The target was a DUF1830 domain-containing protein from Cyanophyceae.

Target sequence: MAQMSAALFDERFEQILCGYVNTTRQVQILRIANPISSWFERVIFPGQRILFFALPITYLEIYSSEIPSTVLMDKILCDRLRINS

Starting nanobody, numbered sequentially along its chain: EVQLLESGGGEVQPGGSLRLSCAASGFTVSSSIMSWYRQAPGKQREWVSTITRAGSRYYAESVKGRFTISRDNAKNTLYLQMSSLRAEDTAVYYCAKLRPGTVIIDEEDMEYWGQGTLVTVKP

A model of the two together, with the target as the first chain:
């Protein structure tokens, strides 16, 4: 299952490499919810960059990590985060 | 049993070229997502380049147009061709294998690392 999911995101379905930088002063939680197979959730500190493969039609969800609850701050189309090869 | 052995580092003048090699054993390079990282003295390790299983190639903006990642499947070896070298390229260079099952390219997700090869660009 996991191996199959990685293969689905690895070039066979036109995945792109995306980049995002947390330019805020707040800790963020990043999520890509992909109904097909794979997603990630990652805590990103101020100034930290993350690189990830994604389908261009999916969205990166950005949550602020505010106690006691997180707040969805943005959804960014992954195609807009594309790193040109 | 898995090993990644970098070689090809050395001293070079600004504007010069070097080719780094990363000989792999215990797994197949062409079946893996492989990356180069580098660490300059006193700095955090940074991503340089990645080649995917299908052969798509990606580069950090600071090296794009000057570095080329490649592999030789018959020799099970990853390469980094570096040209137009600058003082800021001085670093220990590492090859790394991304663990299966992740889509994130981050040093925390690399399951195997080489021991590194030093590249020094003289002033």
């Amino acid at each position: 299952m996991a191996q199959m999911s990685a293969a689905l995101f690895d070039e066979r379905f036109e995945q792109i490499l995306c980049g995002y930088v947390n330019t805020t002063r707040q800790v963020q939680i990043l999520r890509i919810a992909n109904p097909i197979s794979s997603w990630f959730e990652r805590v990103i500190f101020p100034g930290q960059r993350i690189l990830f493969f994604a389908l261009p039609i999916t969205y990166l969800e950005i949550y602020s990590s505010e106690i006691p609850s997180t707040v969805l701050m943005d959804k960014i189309l992954c195609d807009r985060l594309r790193i040109n090869s | 049993e898995v090993q990644l052995l970098e070689s090809g580092g050395g001293e070079v003048q600004p504007g010069g070229s070097l080719r780094l090699s990363c000989a792999a054993s215990g797994f197949t390079v062409s079946s893996s997502i492989m990356s180069w990282y580098r660490q300059a003295p006193g700095k955090q390790r940074e991503w340089v380049s990645t080649i995917t299983r299908a052969g798509s190639r990606y580069y950090a903006e600071s090296v794009k147009g000057r570095f080329t990642i490649s592999r030789d499947n018959a020799k099970n070896t990853l390469y980094l061709q570096m040209s137009s070298l600058r003082a800021e390229d001085t670093a220990v260079y590492y090859c790394a294998k991304l663990r299966p099952g992740t889509v994130i390219i981050d040093e925390e997700d690399m399951e195997y690392w080489g021991q590194g090869t030093l590249v020094t660009v003289k002033p």

All the structures and outcomes here were computed, and none was checked by experiment.

The first mutant changed the binder's Ala54 to Gly, in CDR2. It would seem from the prediction that this left affinity where it was. Alanine had no lasting contact with the target, and glycine only grazed Glu11 in a target loop, so there was apparently little to lose with the methyl group. The starting design remained the parent.

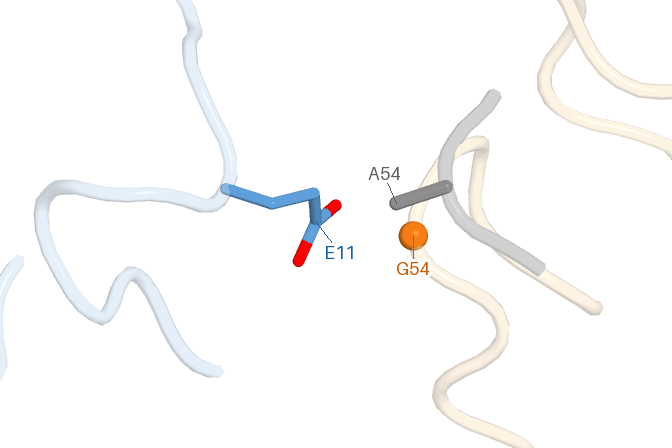
Ala54 to Gly beside target Glu11, with the old side chain in gray, the new one in orange and the target in blue. Here and below, any dashes link polar atoms that lie close in one sampled model; the text counts only contacts that most of the models share.

With Thr102 to Ser in place in CDR3, predicted binding was stronger than for the parent. Neither residue made steady contact with the target. Elsewhere, the binder's Ile105 gained packing against target Leu51, while its Tyr58 and Val103 stopped packing against target Phe53. These shifts did not clearly explain the gain. This mutant became the parent.

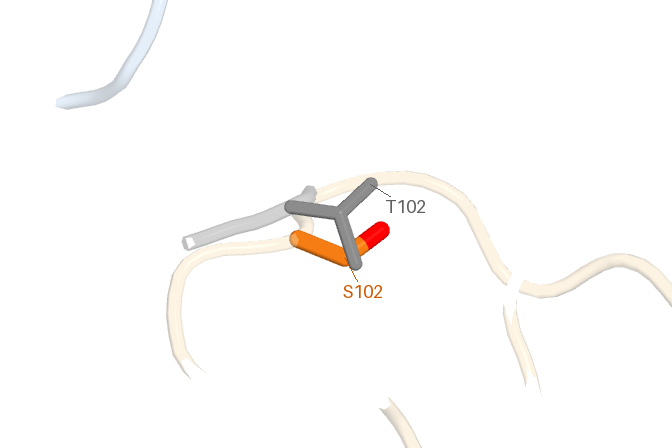
Thr102 to Ser, with no target residue near enough to be drawn.

With Arg57 to His, Ile105 to Arg and Asp109 to Tyr, the binder was predicted to grip the target far worse, and it could not be placed reliably. In the parent, Arg57 of CDR2 only brushed target Ser85, but the CDR3 residues did more. Ile105 lay against Leu17, Leu51 and Phe53 on the target's strands, sharing a backbone hydrogen bond with Leu51, and Asp109 formed a salt bridge with target Arg42. Putting a charge on that hydrophobic patch and removing the salt bridge could both have hurt, though their effects were not separated.

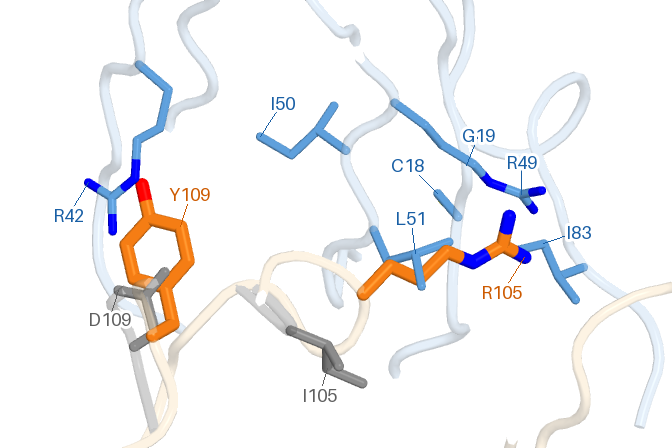
Ile105 to Arg and Asp109 to Tyr, laid onto the parent's pose near target Arg42, Arg49, Ile50 and Leu51.

Computed affinity following Tyr58 to Asp, Val103 to Gly and Ile105 to Leu turned out far lower, and no trustworthy bound structure emerged. Tyr58 had rested on target Leu17, a poor neighbor for a carboxylate. Val103 had paired its backbone with that of target Phe53, an arrangement that flexible glycine might loosen. Leucine kept position 105 hydrophobic but changed its branching. Any of these could have contributed.

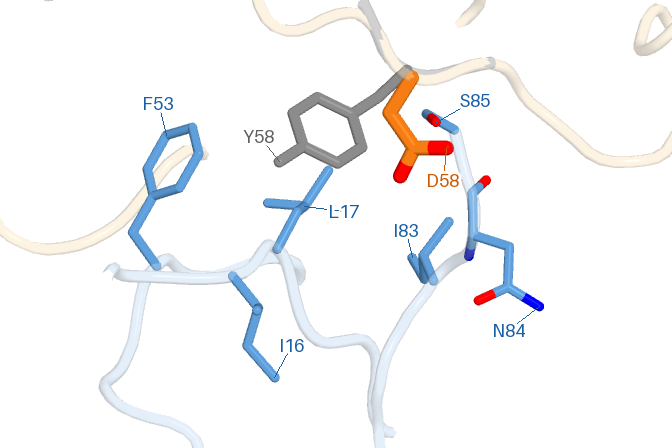
Tyr58 to Asp, laid onto the parent's pose near target Leu17, Phe53 and Ile83.

Versus the parent, the Ile105 to Met mutant bound about equally well in the model. Methionine covered the same target residues, Leu17, Leu51 and Phe53, and kept the backbone bond to Leu51. The binder's framework Trp47 also reached target Ile83, and its Tyr58 hydrogen-bonded to the backbone of target Leu17, with no net benefit. The patch seemed to accept a flexible hydrophobic chain, but Ile105 stayed.

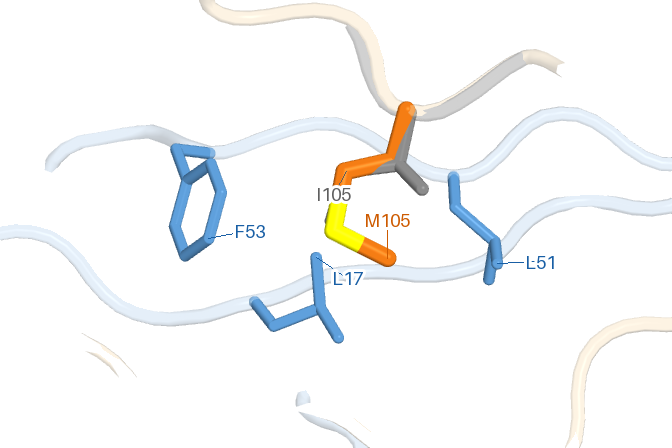
Ile105 to Met with target Leu17, Leu51 and Phe53.

It would seem that Val103 to Leu, in CDR3, left predicted affinity about where it was. The longer side chain added packing against target Phe40, while the backbone hydrogen bond to target Phe53 persisted. Perhaps that main-chain pairing mattered more here than a little extra hydrophobic surface. The parent kept its valine.

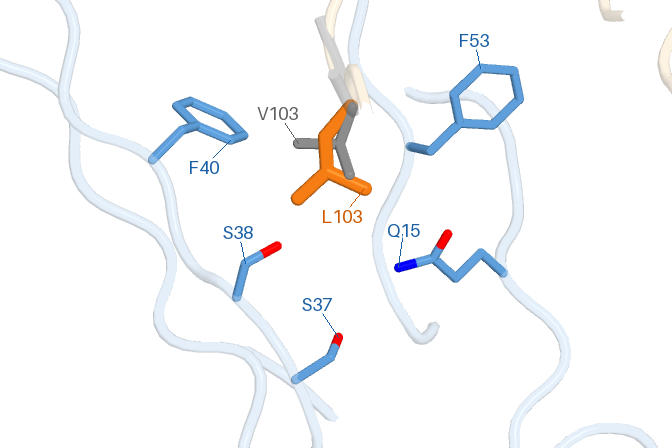
Val103 to Leu with target Gln15, Phe40 and Phe53.

With Tyr58 to Val in place in CDR2, modelled binding was weaker than for the parent. Valine still touched target Leu17 and also reached target Ile83, but the binder's Trp47 lost its own contact with Leu17. A short, branched side chain may have supported this hydrophobic cluster less well than the long aromatic one, and the mutation was dropped.

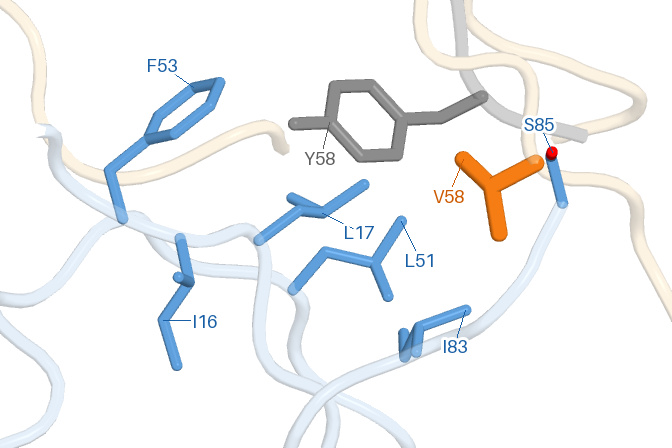
Tyr58 to Val with target Leu17, Phe53 and Ile83.

With Ile33 to Tyr, in CDR1, the binder was expected to grip the target far worse. Isoleucine had leaned on target Phe53. Tyrosine did too, adding a hydrogen bond to target Gln15, and the binder's Thr50, Tyr58 and Val103 all gained packing against Phe53. The contacts did not explain the loss, and they showed that a busier interface need not fare better. Ile33 was retained.

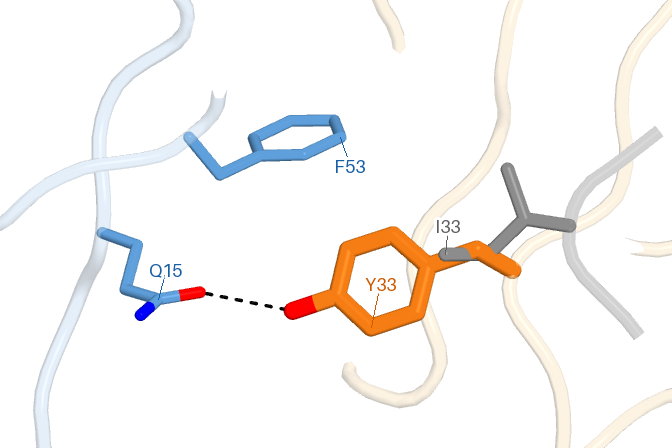
Ile33 to Tyr with target Gln15 and Phe53.

Predicted affinity following Ile105 to Val turned out essentially unchanged. One carbon shorter, valine gave up packing against target Leu51 but kept the backbone bond to it, and still sat against target Leu17 and Phe53. As with methionine, a modest change in a nonpolar side chain seemed tolerable here. The parent stayed the same.

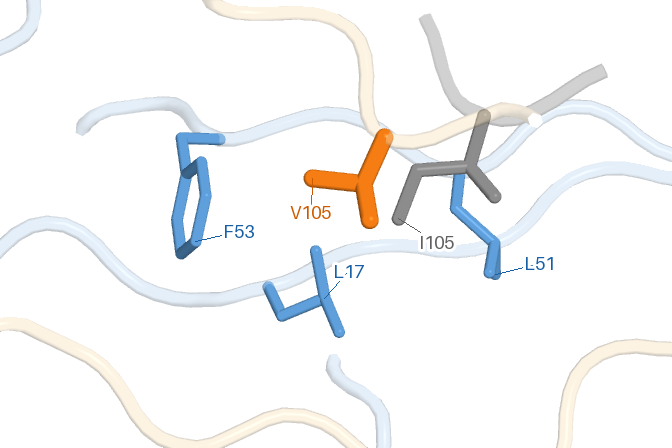
Ile105 to Val with target Leu17, Leu51 and Phe53.

Versus the parent, the Ile105 to Tyr mutant was predicted to bind far worse, and it found no convincing position on the target. Isoleucine, methionine and valine had all fitted against target Leu17 and Phe53 while the backbone paired with target Leu51. A rigid ring with a polar tip was probably too bulky to allow that close approach. The mutation was set aside.

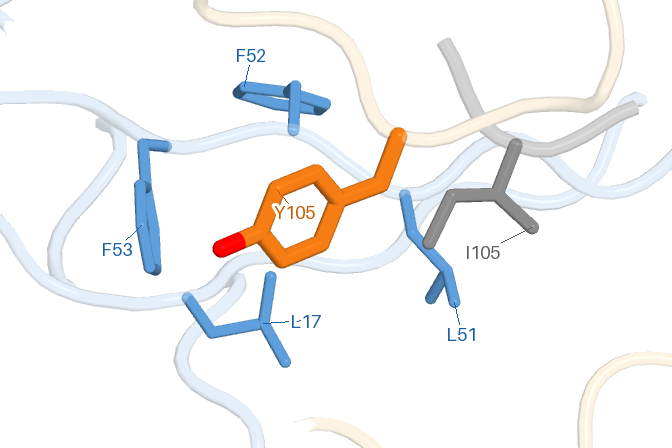
Ile105 to Tyr with target Leu17, Leu51, Phe52 and Phe53.

It would seem that Tyr58 to Arg, Tyr59 to Trp and Ile104 to Val together left computed affinity higher. The binder shifted on the target. Where Tyr58 had packed only against target Leu17, arginine lay along Leu17, Phe53 and Asn84 and hydrogen-bonded to the backbone of target Gln15, a good use of its long hydrocarbon stem and polar tip. Tyr59 had merely skimmed target Ile83, whereas Trp59 rested against target Asn84 and bonded to it through its own backbone. Val104 kept isoleucine's contacts with target Phe40, Arg42 and Ile50.

Meanwhile, the binder's Asp106 gained packing against target Ile50 and a hydrogen bond to the backbone of target Leu51, and its Ile33 left target Phe53. No single mutation could take the credit, and all three went into the new parent.

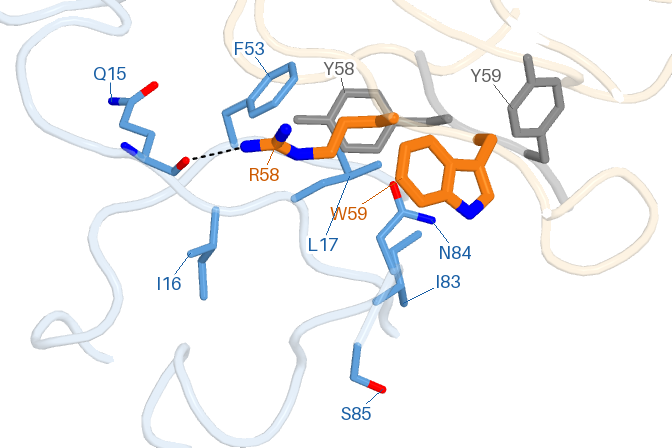
Tyr58 to Arg and Tyr59 to Trp with target Gln15, Leu17, Phe53, Ile83 and Asn84.

With Thr52 to Ala in place in CDR2, predicted binding was far weaker than for this parent, and the bound arrangement became uncertain. Threonine had pressed against the ring of target Phe53. Alanine may have been too small to maintain that contact, or the lost hydroxyl may have helped to shape the binder's loop. Thr52 stayed.

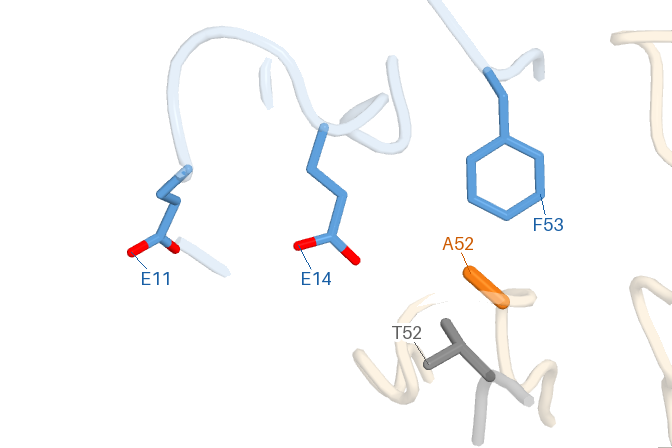
Thr52 to Ala with target Glu11, Glu14 and Phe53.

With Arg58 to Ile, Gly101 to Pro and Ile105 to Pro, the binder gripped the target far worse in the prediction, which gave no dependable complex. Isoleucine could not supply arginine's side-chain hydrogen bond to target Gln15. Gly101 had no regular target contact, but proline there could have bent CDR3. At position 105, proline removed the backbone NH just where the binder paired with target Leu51. Each was a plausible cause, and none was kept.

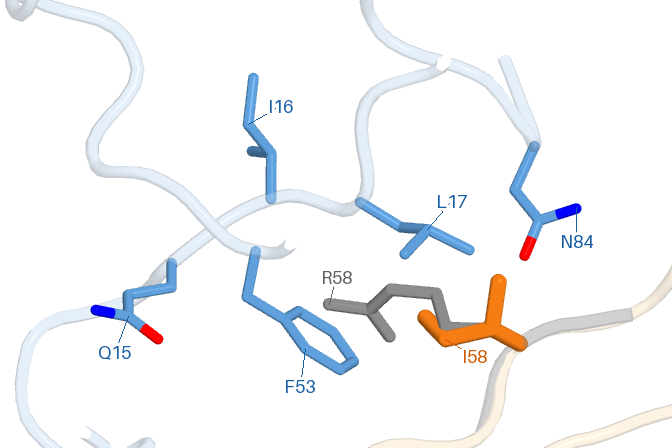
Arg58 to Ile, laid onto the parent's pose near target Gln15, Leu17, Phe53 and Asn84.

Modelled affinity following Val103 to Leu, Val104 to Leu and Asp106 to His turned out far lower, with no well-defined way of docking. In the parent, this stretch of CDR3 ran along the target strand from Ile50 to Phe53. Leu103 alone had been tolerated in an earlier parent, so suspicion fell more on the other changes. Leu104 might have fitted poorly among target Phe40, Arg42 and Ile50, and His106 might have broken the hydrogen bond to target Leu51.

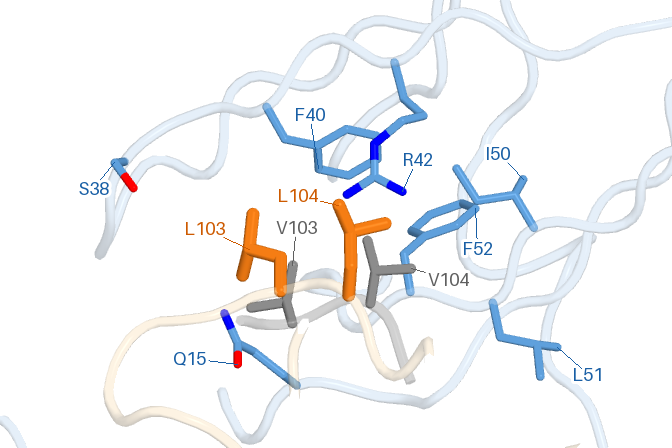
Val103 to Leu and Val104 to Leu with target Phe40, Arg42 and Ile50.

Versus the parent, the Thr50 to Leu mutant bound worse in the model. Threonine, in CDR2, had only lightly touched target Phe53. Leucine packed against that ring, but the binder's Arg58 lost its contact with it. The larger side chain may have displaced a useful neighbor, and Thr50 was kept.

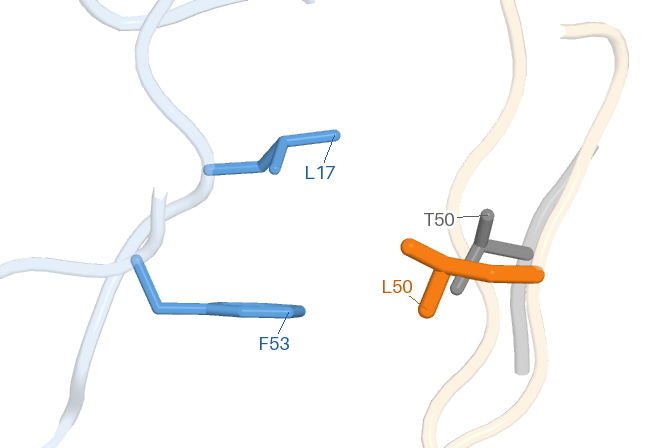
Thr50 to Leu with target Leu17 and Phe53.

It would seem that Asp106 to Asn, in CDR3, left predicted affinity higher. Aspartate had formed a salt bridge with target Arg42 in the starting design, but in this parent it lay against target Ile50 and bonded to the backbone of Leu51. Asparagine gave up that packing and hydrogen-bonded to the target backbone at both Arg49 and Leu51. An amide can donate hydrogen bonds as well as accept them, which probably suited the strand better than a carboxylate did. This mutant became the parent.

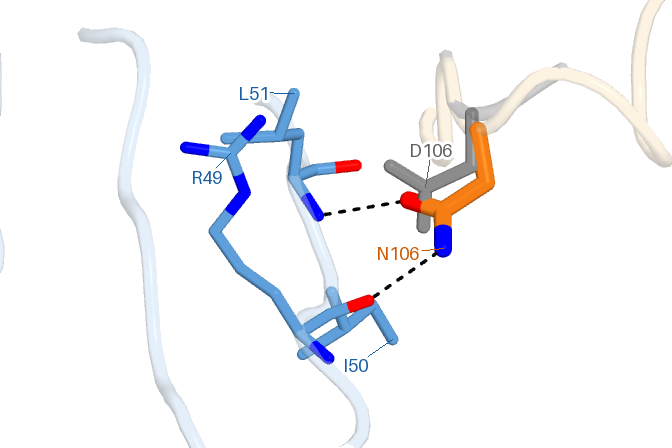
Asp106 to Asn with target Arg49, Ile50 and Leu51.

With Arg58 to Tyr, Trp59 to Tyr and Glu111 to Gln in place, computed binding was about the same as for the parent. Tyr58 lacked the bond to target Gln15 but covered target Leu17, Phe53 and Ser85. Tyr59 only grazed the target from Ile83 to Ser85, while the binder's Lys64 picked up a hydrogen bond to the backbone of target Asn84 and its Thr50 stopped packing against target Phe53. Position 111 had no stable contact either way.

The parent was kept. Since restoring both tyrosines cost little, Val104 may have contributed to the earlier joint gain, although it was never tested alone.

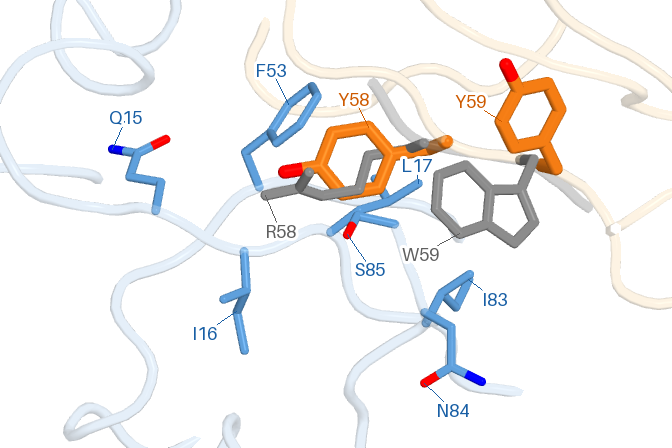
Arg58 to Tyr and Trp59 to Tyr with target Gln15, Leu17, Phe53, Asn84 and Ser85.

With Val104 to Phe, the binder was predicted to grip the target worse. The ring kept valine's contacts with target Phe40, Arg42 and Ile50 and extended to Ile32 and Phe52, and the binder's Asn106 gained packing against target Ile50 and Leu51. In CDR2, however, Thr50 lost its packing against target Phe53, as did Arg58 against target Asn84. Making room for the ring may have disturbed the fit elsewhere, and valine stayed.

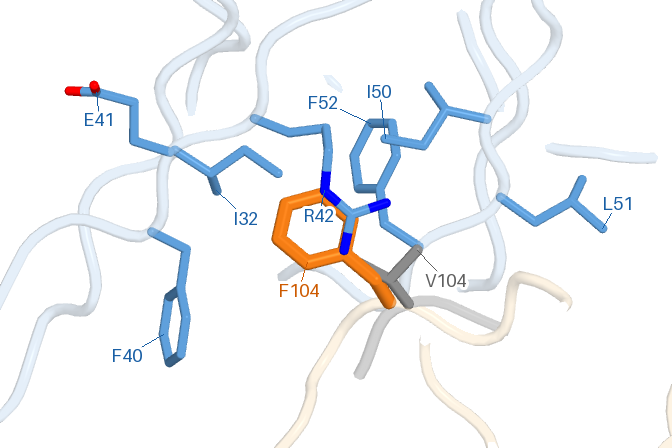
Val104 to Phe with target Ile32, Phe40, Arg42, Ile50 and Phe52.

The best design overall therefore carried Tyr58 to Arg, Tyr59 to Trp, Thr102 to Ser, Ile104 to Val and Asp106 to Asn. It was predicted to bind far better than the starting nanobody, through a confidently modelled interface.

Final sequence: EVQLLESGGGEVQPGGSLRLSCAASGFTVSSSIMSWYRQAPGKQREWVSTITRAGSRRWAESVKGRFTISRDNAKNTLYLQMSSLRAEDTAVYYCAKLRPGSVVINEEDMEYWGQGTLVTVKP

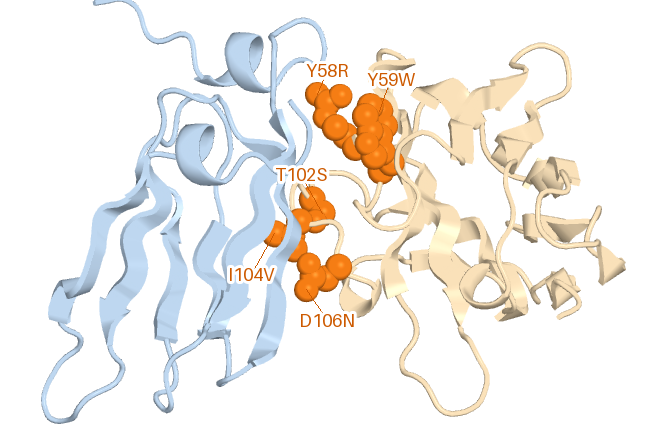
The whole final complex, with the target in pale blue, the binder in pale orange and the side chains that differ from the start as orange spheres.

So what did this target want from a binder? The predictions favored a CDR3 lying along its strand, with the backbone at binder positions 103 and 105 bonded to target Phe53 and Leu51. They favored moderate nonpolar side chains there: valine or leucine at 103, valine at 104, and isoleucine, methionine or valine at 105. Asparagine at 106 extended the hydrogen bonding, and the binder's acidic Glu108 and Asp109 paired with target Arg42. Serine was preferred at 102, for no clear reason.

Around target Leu17 and Phe53, the favored binder kept Trp47, small threonines at 50 and 52, and a long arginine or tyrosine at 58, with tryptophan or tyrosine at 59 near target Asn84. The predictions argued against tyrosine at 33 or 105, phenylalanine at 104, leucine at 50, and smaller side chains at 52 or 58. Charge or proline at 105 also looked risky, though both were tested only in combinations. Above all, they favored side chains that fitted alongside their neighbors, since extra bulk repeatedly added contacts without improving predicted binding.